The target is the iron-sulfur cluster assembly accessory protein from Oscillatoria sp. FACHB-1407.

Target sequence, whose residues carry no prefix: MIHLSHAAIHELNRLKSRHPNANSVRLAVKPGGCADLHYSLEFGESTTALEHAYQYEGIQLIVDPESLVHLKGITIDYSEDLMGGGFRFHNPNAAHSCDCGNSFVAAHATAEQ

Starting antibody Fv, with heavy (H:) and light (L:) chains each numbered sequentially: VH: QVQLLESGAVLARPGTSVKISCKASGFNIALHIMHWVKQRPGQGLEWIGGNLQALDLLMYDPKFQGRVTITADTSTSTVFMELSSLRSEDTAVYYCARQGLYSLDYWGQGTLVTVSS VL: DIQMTQSPSSLSASVGDRVTITCKASQDVSNKLSWYQQKPEKAPKSLIYYEGHLSDGVPSRFSGSGSGTDYTLTISSLQPEDFATYYCLQTFDVPLTFGGGTKVEIK

Every structure and outcome here is a computed prediction, and none comes from a laboratory measurement.

What does H:G100->R + L:S30->R do to the starting design? The predicted effect is positive, and this mutant becomes the current lead. In CDR-L1, L:S30 has no consistent partner, whereas arginine reaches target E42 to form a salt bridge, despite lying near the like-charged R26. In CDR-H3, H:R100 only grazes E66 and A109. The pose also shifts, bringing H:F27 against E112 and moving H:L31 from K72 to H108. With both changes made together, neither can take the credit alone.

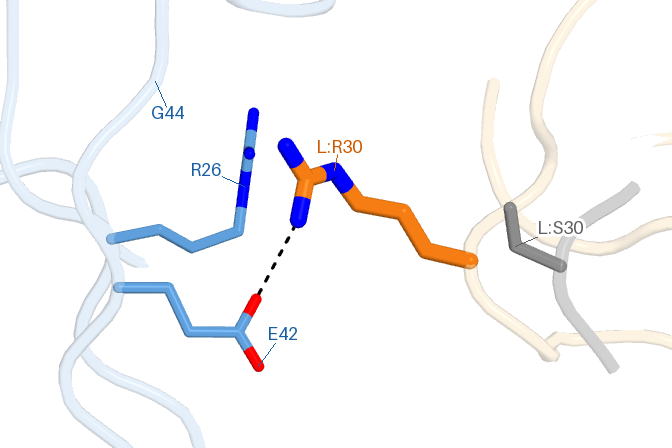
L:S30->R near target R26, E42 and G44, with the old side chain gray, the new one orange and target residues blue. Throughout, dashed lines are the polar contacts of just the one model drawn; some don't hold up in repeat predictions, and the text doesn't count them.

How does H:H32->Y, in CDR-H1, fare? It outperforms the current lead in silico and is carried forward. Histidine hydrogen bonds only to E112, while tyrosine hydrogen bonds to both H108 and E112 and rests against them. The longer, hydroxyl-tipped ring appears well suited to spanning these helical residues, enough to outweigh the loss of a salt bridge between H:R98 and E112.

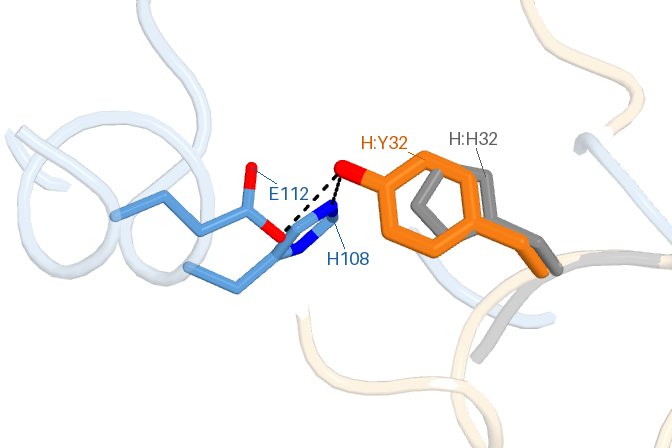
H:H32->Y with target H108 and E112.

What follows from H:F27->L + H:Y32->N, both in CDR-H1? This mutant comes out far behind in the prediction and is dropped. Leucine gives up the phenylalanine's contact with E112 and merely brushes T110, A111 and Q113. Asparagine loses the tyrosine's hold on H108 and E112, leaving a faint touch on T110. The smaller side chains probably cannot cover this end of the target as the rings do.

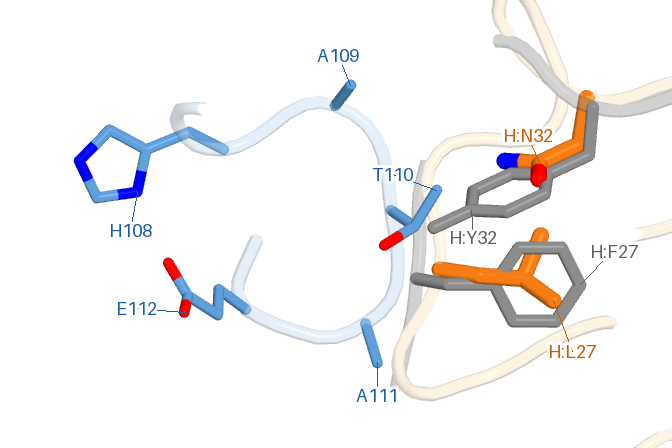
H:F27->L + H:Y32->N beside the target stretch from H108 to E112.

How does CDR-H3 respond to H:R98->P + H:R100->I? The pair is predicted to be severely damaging, so the current lead stands. The arginines only skim E112 and E66, respectively; proline has no stable contact, and isoleucine skims E66 and A111. The clearer losses are in CDR-H1, where H:F27 leaves E112 and H:Y32 leaves H108. Proline may distort the loop's base, or removing positive charge near acidic residues may be costly.

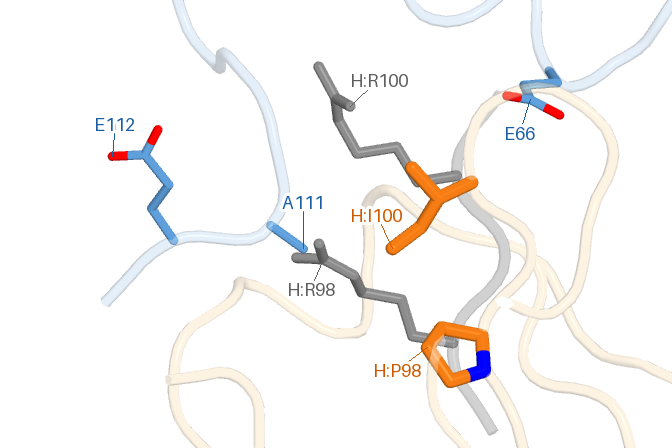
H:R98->P + H:R100->I with target E66, A111 and E112.

What is the effect of L:Y50->E + L:D93->N? It is predicted to diminish binding greatly, and neither change is kept. In CDR-L2, L:Y50 lies against K30 and P31, but glutamate finds no lasting partner, even in the lysine. In CDR-L3, L:N93 trades contact with T48 for a hydrogen bond to the A49 backbone. The pose shifts, and H:Y102 loses its hydrogen bonds to V29 and S67. The missing ring is a plausible cause, though this mutant does not isolate it.

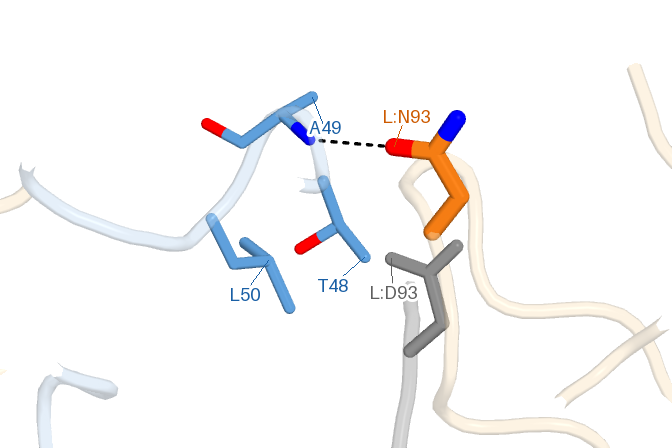
L:D93->N beside target T48, A49 and L50.

What happens with H:R100->N alone? It underperforms in silico, and arginine stays. A marginal contact with E66 disappears, along with the hydrogen bonds from H:Q99 to E66 and from H:Y32 to H108, although L:K32 gains a salt bridge to E66. The arginine's own contacts hardly explain the result, so it may act through its charge or by shaping CDR-H3.

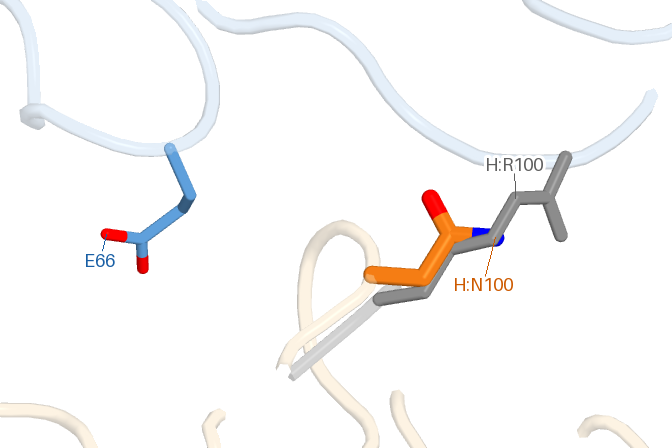
H:R100->N near target E66.

Where does H:Y32->L land against the current lead? It comes out behind in the prediction and is set aside. Leucine is hydrophobic but has no side-chain group for hydrogen bonding, and the tyrosine's contacts with H108 and E112 dwindle to a light touch on E112. The H:R98 salt bridge to E112 returns without making up the difference. This single change shows that the tyrosine matters in its own right.

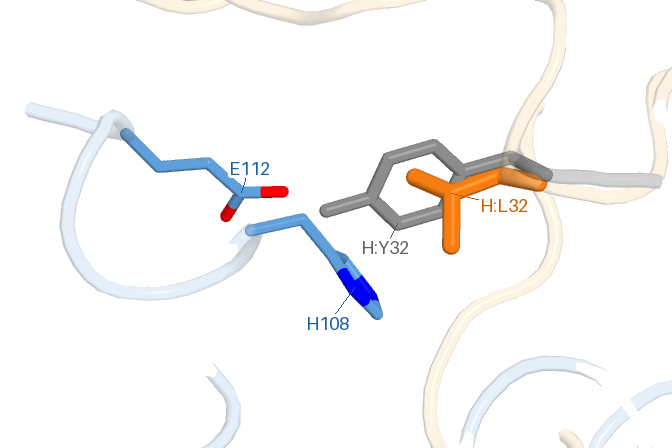
H:Y32->L with target H108 and E112.

What comes of H:G26->R + L:R30->E? The pair is predicted to be tolerated, with no clear gain or loss, and the current lead is unchanged. In CDR-H1, either residue at H:26 only grazes E112. At L:30, reversing the charge replaces the salt bridge to E42 with one to R26. Because the target offers both charges here, one pairing may simply substitute for the other.

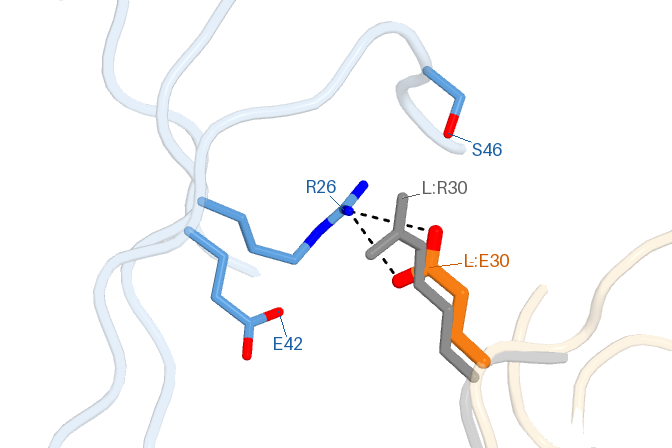
L:R30->E among target R26, E42 and S46.

How does L:Y50->G affect the design? The predicted effect is strongly negative, so tyrosine remains. Glycine has no side chain to lay against K30 and P31, and both contacts vanish. Elsewhere, H:F27 parts from E112 and H:Y32 from H108. An aromatic face suits a proline ring and the hydrocarbon stem of a lysine, and this contact may help steady the whole Fv on the target.

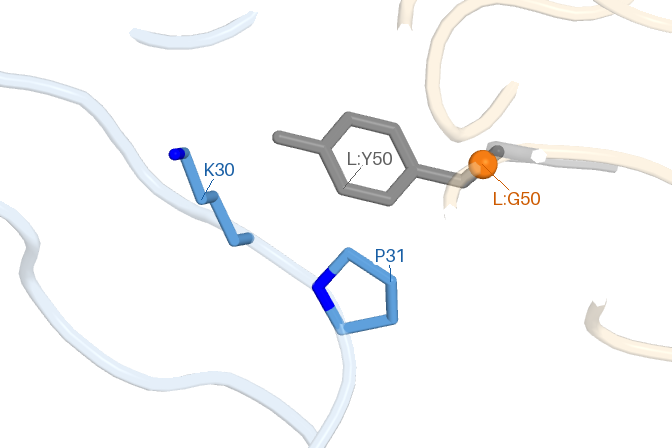
L:Y50->G beside target K30 and P31.

What about H:L31->E + L:V94->G? This mutant is predicted to diminish binding and is not kept. In CDR-H1, glutamate retains the leucine's contact with H108 but loses V69. In CDR-L3, glycine scarcely reaches target L50, which valine sits against. H:F27 and H:Y32 also lose contacts, while L:R30 gains a salt bridge to E45. Both changes remove hydrophobic contact, and either could be responsible.

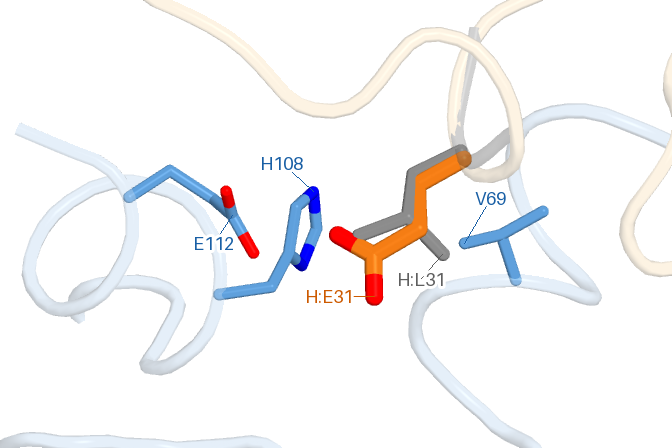
H:L31->E with target V69, H108 and E112.

What does H:L101->H do in CDR-H3? It is predicted to boost binding and gives the new current lead. Histidine, like leucine, rests on P31 and hydrogen bonds to E66 through its backbone, while L:H53 loosens its contact with P31. A compact polar ring may suit a site between a proline and a glutamate, but the contacts themselves do not explain the gain.

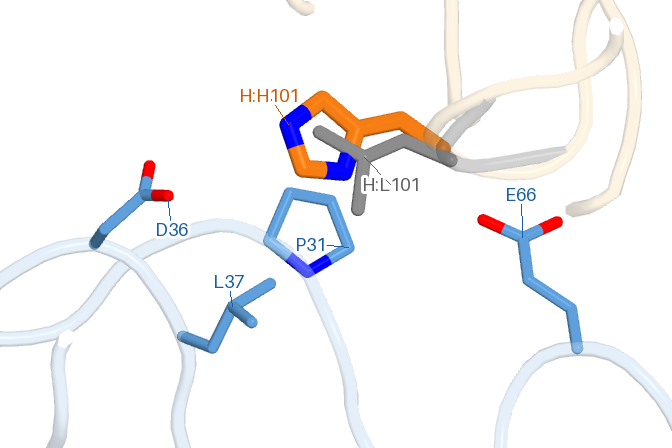
H:L101->H among target P31, D36, L37 and E66.

How does H:Y102->W + L:H53->R compare? It comes out ahead in the prediction, and both changes join the current lead. In CDR-H3, tryptophan gives up the tyrosine's hydrogen bonds to S67 and the V29 backbone, keeps the interactions with D64 and E66, and adds contact with K30. In CDR-L2, arginine lies along P31 and hydrogen bonds to its backbone, where histidine hardly reaches. L:D93 gains a hydrogen bond to the backbone of target L50, while L:Y49 leaves P31. Greater reach at either changed position could account for the improvement.

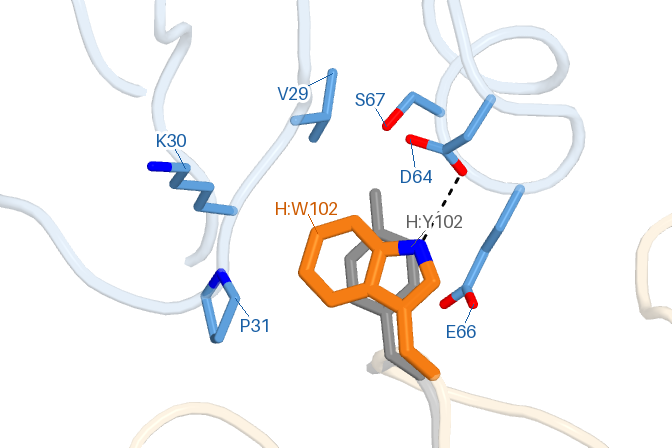
H:Y102->W with target V29, K30, P31, D64, E66 and S67.

What results from H:F27->E? The change is predicted to be damaging, and phenylalanine stays. Its ring rests against E112, whereas glutamate makes no lasting contact, and H:Y32 also loses its hold on H108. Loss of the ring's surface is a likely cause, perhaps compounded by placing a negative charge near E112.

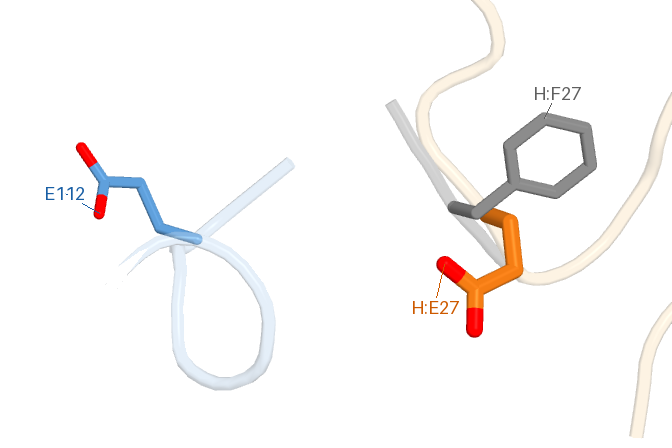
H:F27->E near target E112.

And what of H:F27->N + L:D93->T? This mutant underperforms in silico and is discarded. Asparagine only brushes E112, and the hydrogen bonds from the H:N28 backbone to E112 and from H:Y32 to H108 disappear. Threonine still meets T48 but lacks the aspartate's hydrogen bonds to the backbone of target A49 and L50. The result fits a preference for a ring at H:27, though the light-chain change may share the cost.

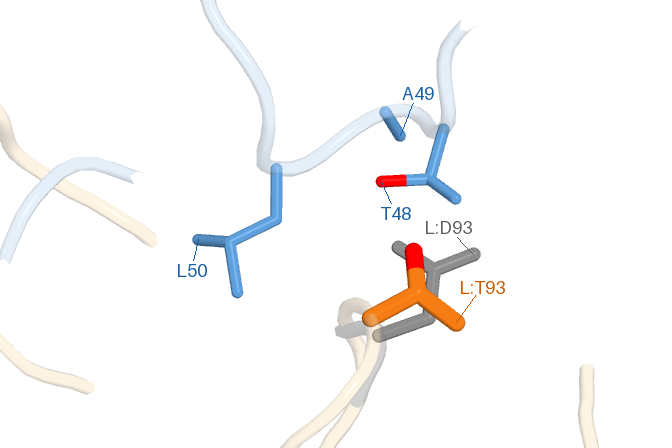
L:D93->T beside target T48, A49 and L50.

How does the design take H:H101->Y? The predicted effect is negative, so histidine is retained. Tyrosine preserves the P31 contact and the backbone hydrogen bond to E66, and it also reaches target L37. However, H:Y32 loses its hydrogen bond to H108, and L:R30 its salt bridge to E42. The larger ring may gain local contact at the expense of the fit elsewhere.

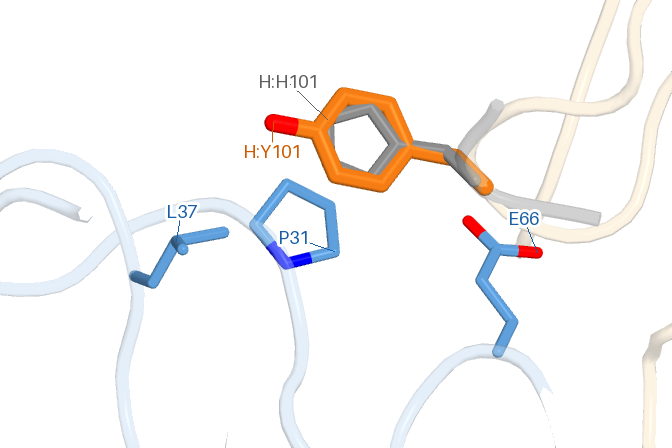
H:H101->Y with target P31, L37 and E66.

What does H:H101->F give at the same position? It comes out behind in the prediction, leaving the current lead in place. Phenylalanine keeps the histidine's contacts and adds target L37, while H:Y32 separates from H108 and H:W102 no longer lies against E66. Since both larger rings fall short, bulk or the loss of histidine's ring nitrogens is a likelier cause than the tyrosine hydroxyl.

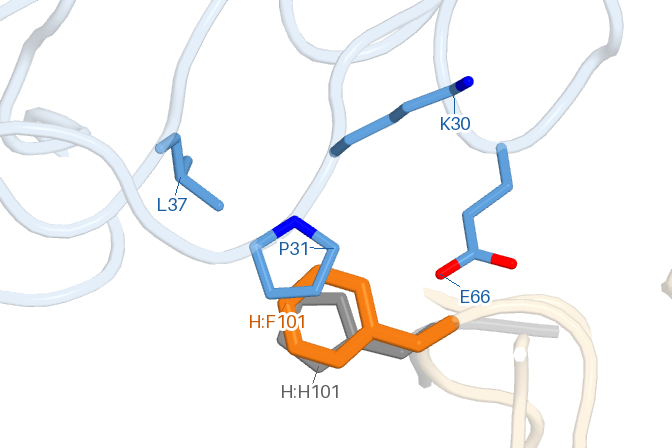
H:H101->F with target K30, P31, L37 and E66.

Where does H:F27->E + H:W102->R leave the design? The pair is predicted to diminish binding sharply and is rejected. Arginine forms a salt bridge with D64 and keeps the backbone hydrogen bond to E66, but loses the tryptophan's close fit against K30 and E66. H:E27 loses E112, and neighbouring CDR-H1 contacts with H108 and E112 fall away. H:F27->E is already unfavorable alone, so the larger drop suggests that a salt bridge is a poor substitute for the broad indole ring.

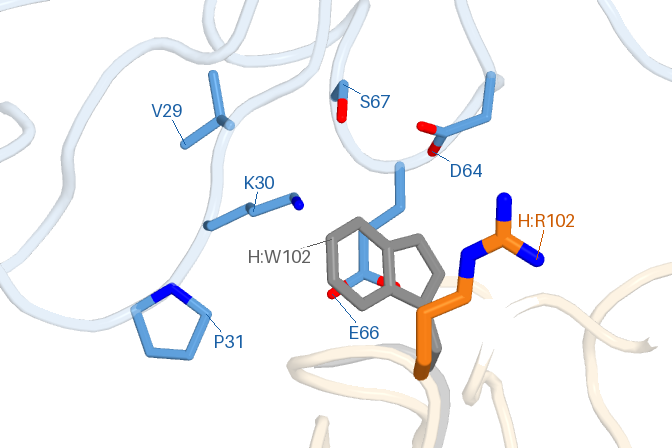
H:W102->R among target V29, K30, P31, D64, E66 and S67.

What is the outcome of H:H101->L + L:F92->Y? It underperforms by a wide margin in silico, and neither change is adopted. Leucine keeps the contacts with P31 and E66, and in CDR-L3 tyrosine meets T48 as phenylalanine does. Elsewhere, H:L55 loses V69 and K72, and H:W102 fits less closely against E66. The earlier comparison favors histidine over leucine at H:101, but the direct contacts do not explain so large a drop, and L:F92->Y is never tested alone.

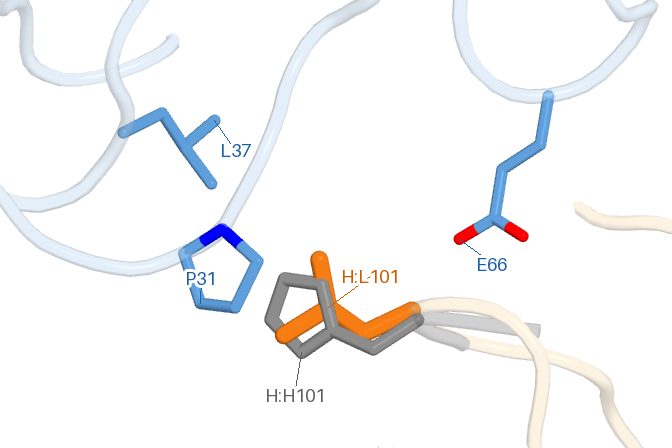
H:H101->L with target P31, L37 and E66.

The best design overall carries H:H32->Y + H:G100->R + H:L101->H + H:Y102->W + L:S30->R + L:H53->R. It comes out far ahead of the starting design in the prediction, and its interface is modelled with confidence.

Final sequence: VH: QVQLLESGAVLARPGTSVKISCKASGFNIALYIMHWVKQRPGQGLEWIGGNLQALDLLMYDPKFQGRVTITADTSTSTVFMELSSLRSEDTAVYYCARQRHWSLDYWGQGTLVTVSS VL: DIQMTQSPSSLSASVGDRVTITCKASQDVRNKLSWYQQKPEKAPKSLIYYEGRLSDGVPSRFSGSGSGTDYTLTISSLQPEDFATYYCLQTFDVPLTFGGGTKVEIK

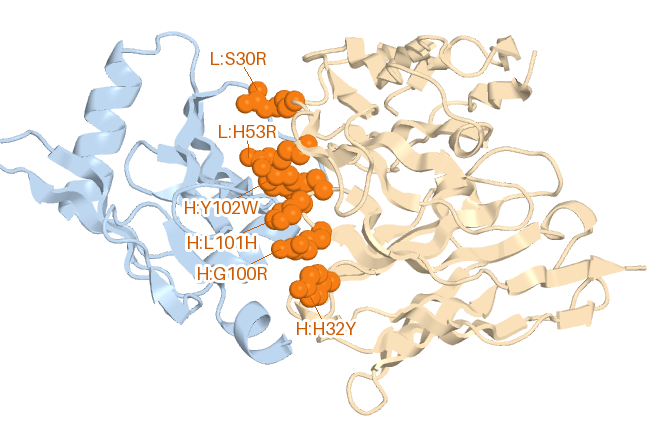
The whole final complex, with the target pale blue, the binder pale orange and side chains that differ from the start as orange spheres.

For this target, the predictions favor aromatic side chains at two patches. At H108 and E112, they favor phenylalanine at H:27 and tyrosine at H:32, which supplies both surface and hydrogen bonds. Around K30, P31, D64 and E66, they favor tyrosine at L:50 and a compact histidine at H:101, along with tryptophan at H:102 and arginine at L:53, whose gain is seen only as a pair. The acidic D64 and E66 are met by L:K32, H:Q99, H:W102 and the CDR-H3 backbone, and arginine is preferred to asparagine at H:100 despite little direct contact.

Around these patches, the favored design uses leucines at H:31, H:52, H:55 and H:57 to cover P65, L68 and V69, and aspartate at L:93 to hydrogen bond to the backbone of target A49 and L50. Either charge appears acceptable at L:30. The predictions argue against replacing the key aromatics with small, aliphatic or charged residues, against larger rings at H:101, and, less certainly, against proline at H:98. A new salt bridge or hydrophobic contact is no sure gain when contacts elsewhere loosen, and the hydrogen bond from H:Y32 to H108 is a frequent casualty in the mutants that fall behind.